# A nanobody against a GYD domain-containing protein

Let's begin with the surface our binder covers: a helical face rich in acidic side chains, with a small hydrophobic patch among them and loops alongside. It belongs to a GYD domain-containing protein from Amycolatopsis. Every structure and binding change you will meet is a computational prediction, and none has been observed in the laboratory.

Our target is: MPTYRVLVRGKFDRPTEAVRAKLLANAGAADLVFSETGALAYSRHLGGFSYRVVVEVEAGEDATQRAHDQAELMAMELLEREGYPYRDLTVSSTCMDDVKVNRR

Our starting nanobody is: DVQLVESGGGLVQPGGSLRLSCAASGDISSIALMGWYRQAPGKQRELVATIFKQSGTNYADSVKGRFTISRDNAKNTVYLQMNSLRPEDTAVYYCNARRRTRSGRFPPYWGQGTLVTVSS

In silico complex, binder last:
């Protein structure tokens, strides 16, 4: 099953003062590492965020798009669970099996 | 305004099959993602399968090879074919639908749930 490192970026959508306080309290807790559980990262300016996750999908013609859709859904669910308003999501990725060819 | 109506749950023996249906109605033109979640007693709700209008399907690892999500666009209905059912598949299954806004101002829509029990 191909493995993708997926980066979901977005902007916080006019968070309330309470939400801003929660975001600032959690700022700097995440690193810039791809993981199976995903990690949300943002600067204390709260302009935008990034979400880095590793996903495995069945091989096939649409594997890249399926990986993007799954990662985007995971990001949306995390943001919604935390109560973080968001907009303007964009998605990019690297397929670890296709792009980096480790020759001996 | 979107309504989701689930059906097809019930009692089935281990190794059996069920097909769940979720019919969407109302203002559904911008619905881009539908899926199935399940919640077993004492557990968090978990994603089972999703189907995107433009990109196809994804499955939780625990159901791959046994469950198939499909879509009938003419009926605005999504199906979950569940084969080789196991006792650990026992849960309330929820249909979910999302618009293509990529914005948290438009939360997903949920059905009421349909109970699936896998037991001898």
């Amino acid at each position: 099953m191909p493995t993708y490192r997926v980066l979901v970026r977005g902007k916080f959508d006019r968070p309330t003062e309470a939400v801003r306080a929660k975001l600032l309290a959690n700022a700097g807790a995440a690193d810039l590492v791809f993981s199976e559980t995903g990690a949300l990262a943002y600067s204390r300016h709260l302009g935008g965020f990034s979400y880095r996750v590793v996903v495995e999908v069945e091989a096939g013609e649409d594997a890249t798009q399926r990986a993007h859709d799954q990662a985007e859904l995971m990001a949306m669910e995390l943001l919604e669970r935390e109560g973080y308003p968001y907009r303007d999501l964009t998605v990019s990725s690297t397929c670890m099996d296709d792009v980096k060819v480790n020759r001996r | 305004d979107v309504q989701l109506v689930e059906s097809g749950g019930g009692l089935v023996q281990p190794g059996g099959s069920l097909r769940l249906s979720c019919a969407a109605s109302g203002d559904i033109s911008s619905i881009a993602l539908m899926g199935w979640y399940r919640q077993a007693p004492g557990k968090q709700r978990e994603l089972v399968a999703t189907i995107f209008k433009q990109s196809g399907t994804n499955y939780a690892d625990s159901v791959k090879g046994r469950f198939t999500i499909s879509r009938d666009n003419a009926k605005n209905t999504v199906y979950l074919q569940m084969n080789s059912l196991r006792p650990e598949d026992t849960a309330v299954y929820y249909c979910n639908a999302r618009r293509r806004t990529r914005s948290g101002r438009f939360p997903p829509y949920w059905g009421q749930g349909t109970l699936v029990t896998v037991s001898s």

We number both chains sequentially, without an antibody numbering scheme. Each variant is compared with the parent sequence, the best design up to that point.

At the outset, the binder's CDR2 lies against target Gln65, Arg66, Asp69 and Gln70. Framework Tyr37 hydrogen-bonds to target Glu77, while CDR3 arginines pair with target Glu80, Glu72 and Asp13.

## The acidic helix and its edges

If p.Phe52Tyr + p.Arg98Phe were made, binding would probably be compromised. In the parent, Phe52 rests against target Asp69, while Arg98 lies on target Leu73 and forms a salt bridge with Glu80. Phenylalanine cannot supply that charge, but the variant has no reliable pose to inspect.

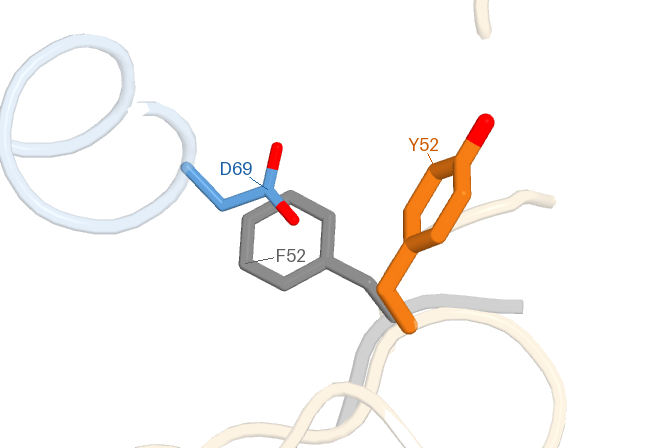
Here is p.Phe52Tyr on the parent's pose near target Asp69, with the old side chain gray, the new one orange and target residues blue. These views use one predicted model apiece and draw its polar contacts as dashes; the text counts only contacts that most of the models share.

Next, p.Ser55Gln + p.Arg98Ser seems, in the model, to diminish affinity. The parent's Ser55 touches target Gln65 and hydrogen-bonds to Asp69. Glutamine may be too long for that bond, and Arg98's charge is gone again. The variant cannot be placed with confidence.

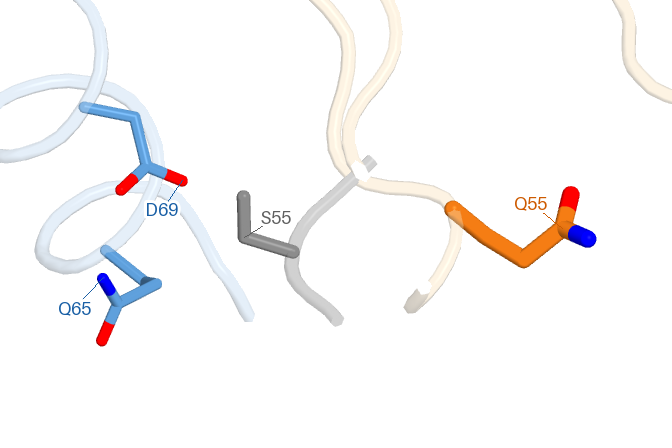
We see p.Ser55Gln laid onto the parent's pose beside target Gln65 and Asp69.

When p.Arg98Trp + p.Ser103Gly is introduced, predicted binding is weakened. Ser103 only grazes target Tyr86 and Arg87, so I suspect the loss of Arg98's pairing with target Glu80, although the pose is too uncertain to tell.

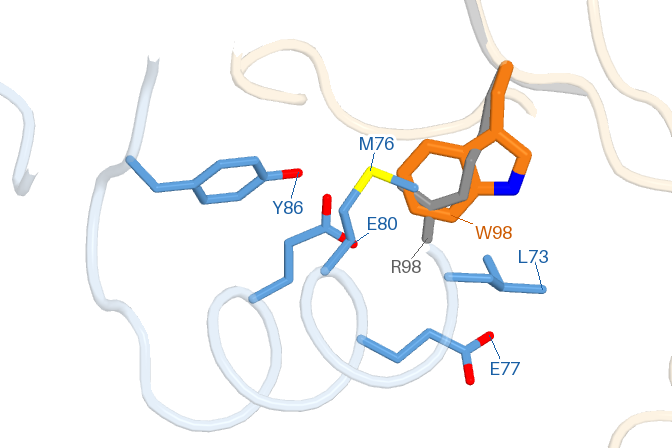
This is p.Arg98Trp on the parent's pose, among target Leu73, Met76, Glu77, Glu80 and Tyr86.

Here we examine p.Ser55Asp + p.Ser103Gly. Computed binding is diminished, again without a dependable pose. Aspartate would put a negative charge where serine bonds to target Asp69, so repulsion is plausible. Glycine might also loosen CDR3.

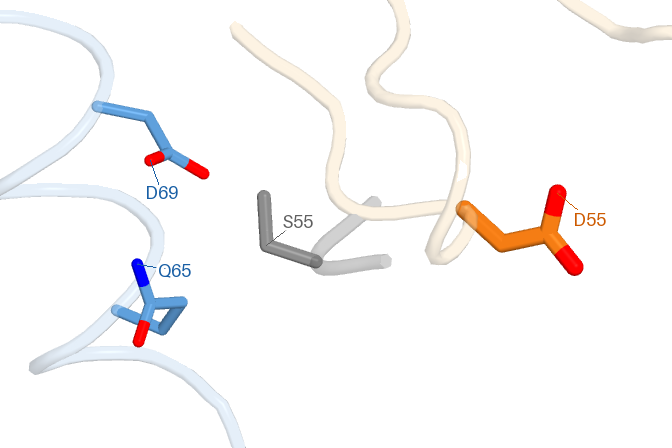
The view places p.Ser55Asp on the parent's pose near target Gln65 and Asp69.

## Around target Arg66 and Asp69

With p.Phe52Tyr + p.Thr57Leu, binding would probably suffer. Tyrosine adds a hydroxyl to the ring beside target Asp69, and leucine enlarges a residue that just brushes target Arg66. No trustworthy pose emerges, so the cause stays open.

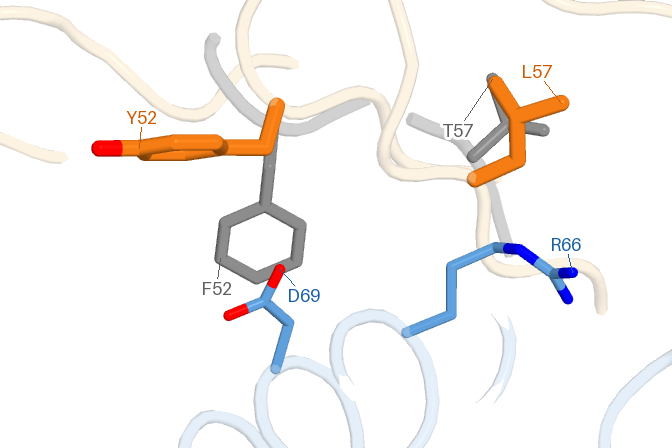
Both p.Phe52Tyr and p.Thr57Leu appear on the parent's pose, with target Arg66 and Asp69.

The pair p.Phe52Lys + p.Arg105Lys appears to lower predicted affinity. You might expect lysine to suit target Asp69 and to preserve Arg105's salt bridge with target Asp13. Yet the placement becomes uncertain, which suggests that charge alone cannot replace the shape of one or both side chains.

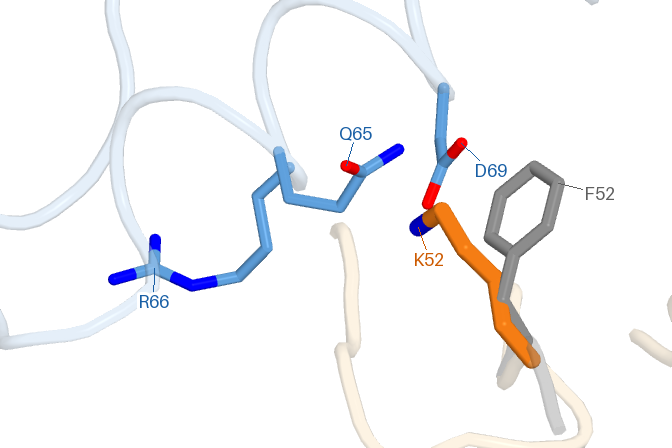
Here p.Phe52Lys is laid onto the parent's pose by target Gln65, Arg66 and Asp69.

When p.Phe52Ile + p.Gly104Ala enters the parent, modelled binding is weakened and the pose is unresolved. Isoleucine replaces the flat ring against target Asp69 with a branched chain. Alanine may restrict Gly104's backbone, which hydrogen-bonds to that of target Tyr86.

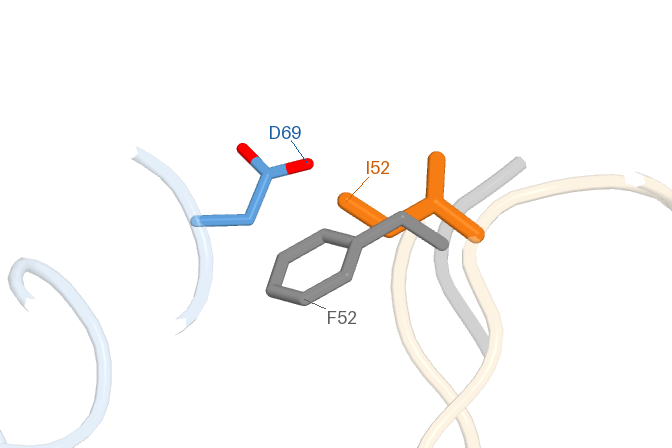
We see p.Phe52Ile on the parent's pose next to target Asp69.

Now consider p.Gly56Thr + p.Asn58Ile. Predicted binding is greatly enhanced, and this becomes our parent sequence. Gly56 had no lasting contact, whereas threonine nestles against target Arg66 and Asp69 and hydrogen-bonds to Asp69. Asn58 bonded to the backbone of target Arg66 and touched Gln70; isoleucine gives up that bond but covers both Gln70 and hydrophobic Leu73.

The binder also shifts. Thr101 and Phe106 meet target Tyr86, Leu33 and Arg98 leave target Leu73, and Ser55 loses its hydrogen bond. A closer CDR2 fit is a reasonable explanation, though we cannot divide the credit between the changes.

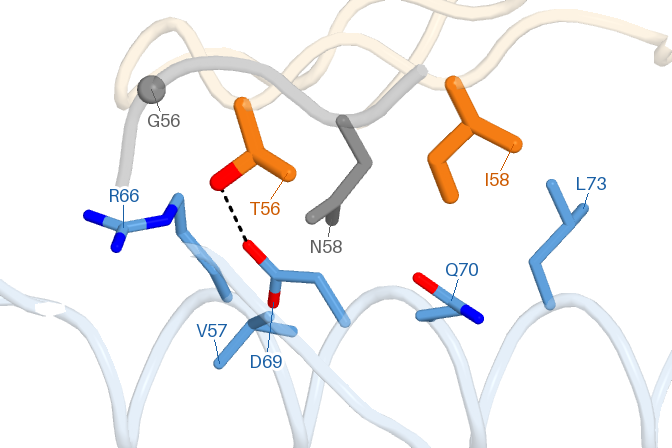
This view shows p.Gly56Thr and p.Asn58Ile with target Val57, Arg66, Asp69, Gln70 and Leu73.

## Between the helix and target Tyr86

If we made p.Arg98Leu + p.Phe106His, binding would probably be impaired. Leu98 trades the salt bridge with target Glu80 for contact with Met76. His106 gives up phenylalanine's packing against target Tyr86 and only skims Glu80. The pose moves, making some new contacts but undoing the packing of binder Tyr37, Thr50 and Phe52 against target Glu77, Leu73 and Asp69, respectively.

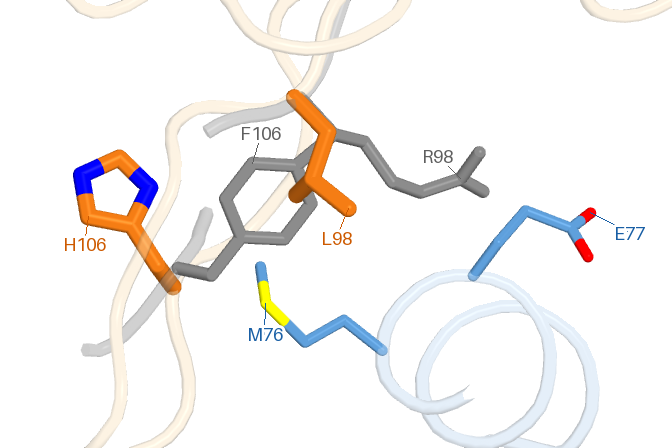
The old binder is laid onto the new pose to show p.Arg98Leu and p.Phe106His, with target Met76 and Glu77.

By prediction, p.Gln54Ser + p.Phe106Gly seems to enhance affinity, and we carry both forward. Gln54 hardly reached target Asp69, but the shorter serine hydrogen-bonds to it. Gly106 has no stable contact here, and Thr101 also leaves target Tyr86. The new bond, or a freer CDR3 backbone, may outweigh that lost packing.

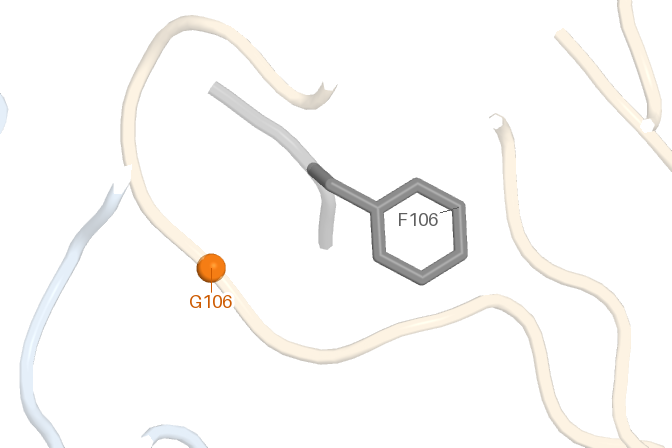
For p.Phe106Gly, the old binder is laid onto the new pose, with no target residue near enough to draw.

## Target Leu73, Asp69 and the neighbouring loop

When p.Thr50Asp + p.Phe52Leu is introduced, computed binding is severely weakened, with no credible pose. The parent's Thr50 sits against target Leu73, an unfavourable neighbour for a charged aspartate. The ring beside target Asp69 disappears too.

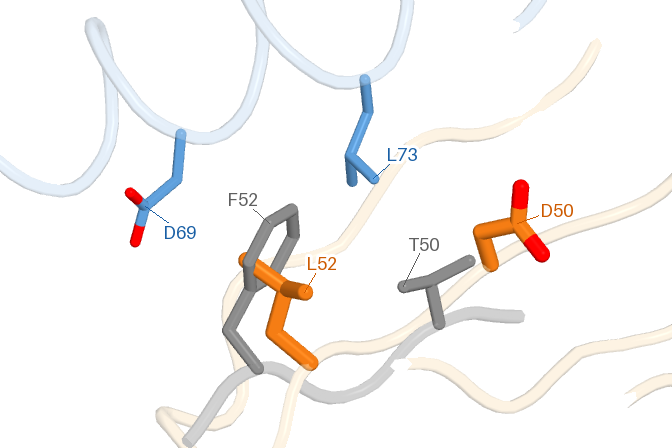
Here are p.Thr50Asp and p.Phe52Leu, with target Asp69 and Leu73.

Take p.Ser54Leu + p.Ser103Met. Predicted binding is sharply diminished. Leucine cannot make serine's hydrogen bond to target Asp69, and methionine loses the faint contact with target Tyr86 and Arg87. Neither finds a steady partner, although the pose shifts and Thr101 reaches target Leu89. The missing bond is a likely contributor.

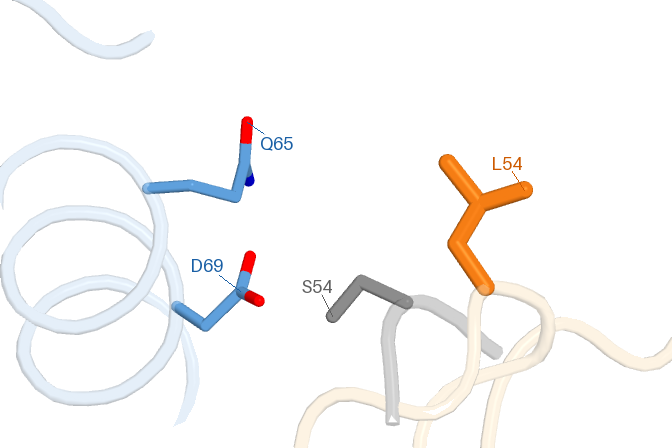
We see p.Ser54Leu beside target Gln65 and Asp69.

If p.Thr50Tyr + p.Arg102Ile were made, binding would probably be badly compromised. Tyr50 still lies against target Leu73. Arg102, which began paired with target Glu72, by now only grazes target Tyr86, Arg87 and Asp88, and isoleucine grazes just Asp88. These contacts do not explain so large a drop.

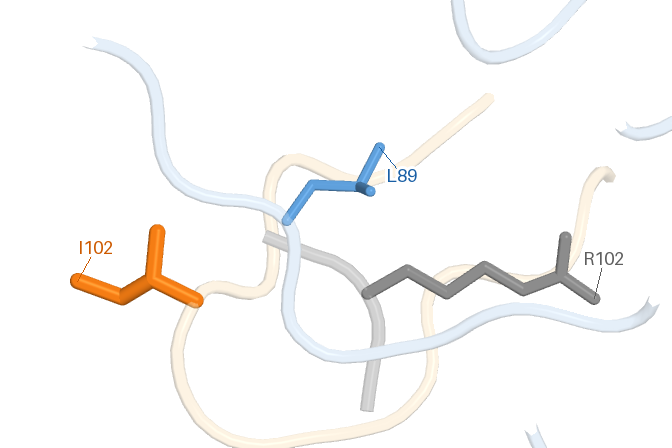
The old binder is laid onto the new pose to show p.Arg102Ile near target Leu89.

## Along target Tyr86 to Leu89

In the model, p.Arg102Ser + p.Pro107Tyr seems to enhance affinity greatly, giving us a new parent sequence. Ser102 lightly touches target Asp88 and Leu89, and Tyr107 brushes target Tyr86, where proline made no steady contact. The clearer gains are next door: Gly104's backbone now hydrogen-bonds to target Asp88, including its backbone, and Arg105 settles against target Asp13. I infer that the pair lets CDR3 take a better-fitting shape.

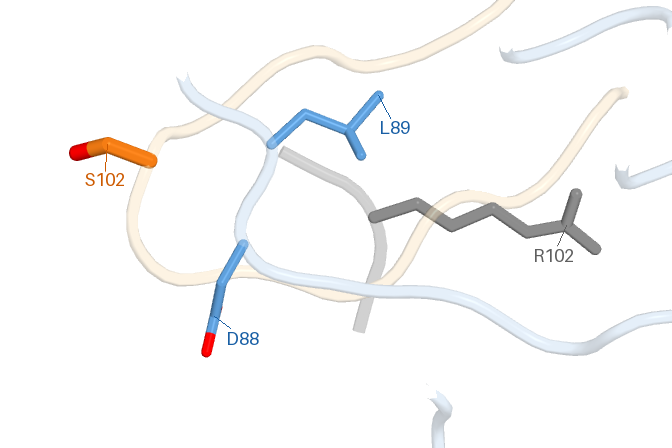
This is p.Arg102Ser near target Asp88 and Leu89, with the old binder laid onto the new pose.

When p.Lys53Ser + p.Ser103Ala is introduced, predicted binding is essentially unchanged, and we keep the parent. Neither residue at position 53 engages the target steadily. Ser103 skims target Arg87 and Asp88, and alanine skims only Asp88, so little is at stake.

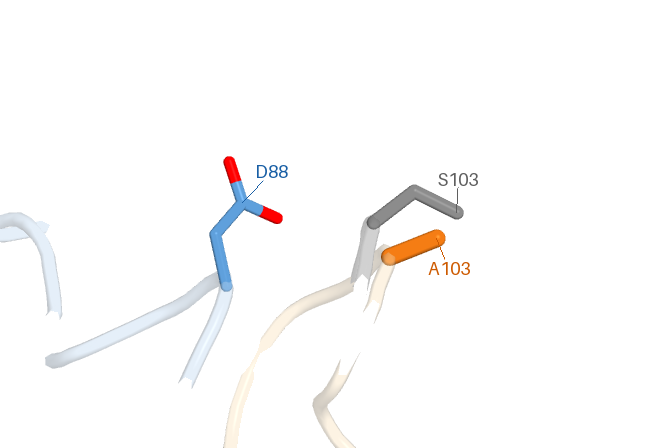
Here p.Ser103Ala is shown beside target Asp88.

Here we examine p.Phe52Asn + p.Gly106Ile. Computed binding is strongly diminished, and no reliable pose remains. Asparagine removes the ring against target Asp69. Gly106 now makes a backbone-to-backbone hydrogen bond with target Tyr86, which a branched isoleucine might disturb.

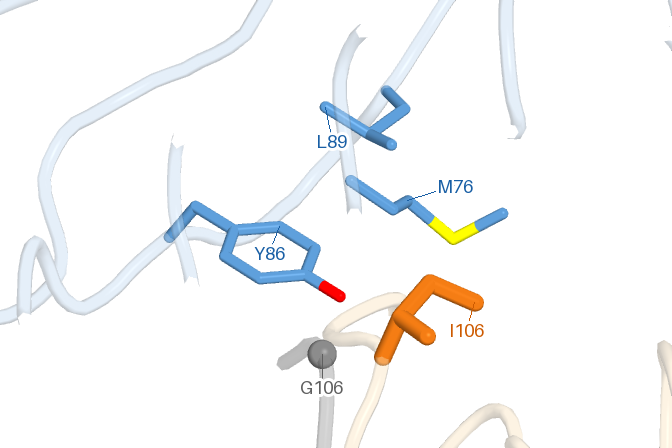
We see p.Gly106Ile on the parent's pose, among target Met76, Tyr86 and Leu89.

## The whole interface

Our best design carries p.Gln54Ser + p.Gly56Thr + p.Asn58Ile + p.Arg102Ser + p.Phe106Gly + p.Pro107Tyr. It is predicted to bind far better than the start, with a confidently modelled interface.

Its sequence is: DVQLVESGGGLVQPGGSLRLSCAASGDISSIALMGWYRQAPGKQRELVATIFKSSTTIYADSVKGRFTISRDNAKNTVYLQMNSLRPEDTAVYYCNARRRTSSGRGYPYWGQGTLVTVSS

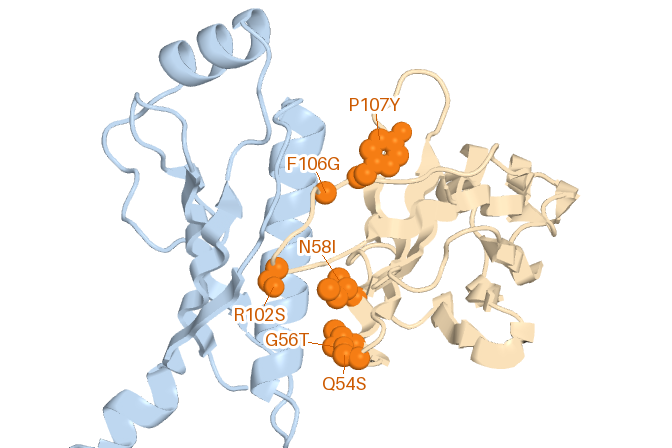
The final complex shows the target in pale blue, the binder in pale orange and the changed side chains as orange spheres.

So what does this target want? On the helix, the predictions favor short hydroxyl side chains, Ser54 and Thr56, bonding to target Asp69, with Phe52 packed alongside. They favor Thr50 and hydrophobic Ile58 against target Leu73, Leu33 against target Met76, and Tyr37 bonding to target Glu77.

The other acids take arginines: binder Arg98 pairs with target Glu80, Arg100 with Glu72, and Arg105 with Asp13, despite the like charge of target Arg14 nearby. Along the target loop, the favored fit uses backbone hydrogen bonds from Gly104 and Gly106 to target Asp88 and Tyr86, with Ser102 and Tyr107 flanking them.

The predictions argue against replacing Phe52 or Arg98, putting aspartate at binder positions 50 or 55, putting a greasy side chain at 54, or enlarging those two glycines in this final loop. Because every change comes paired with another, each of these preferences remains an inference.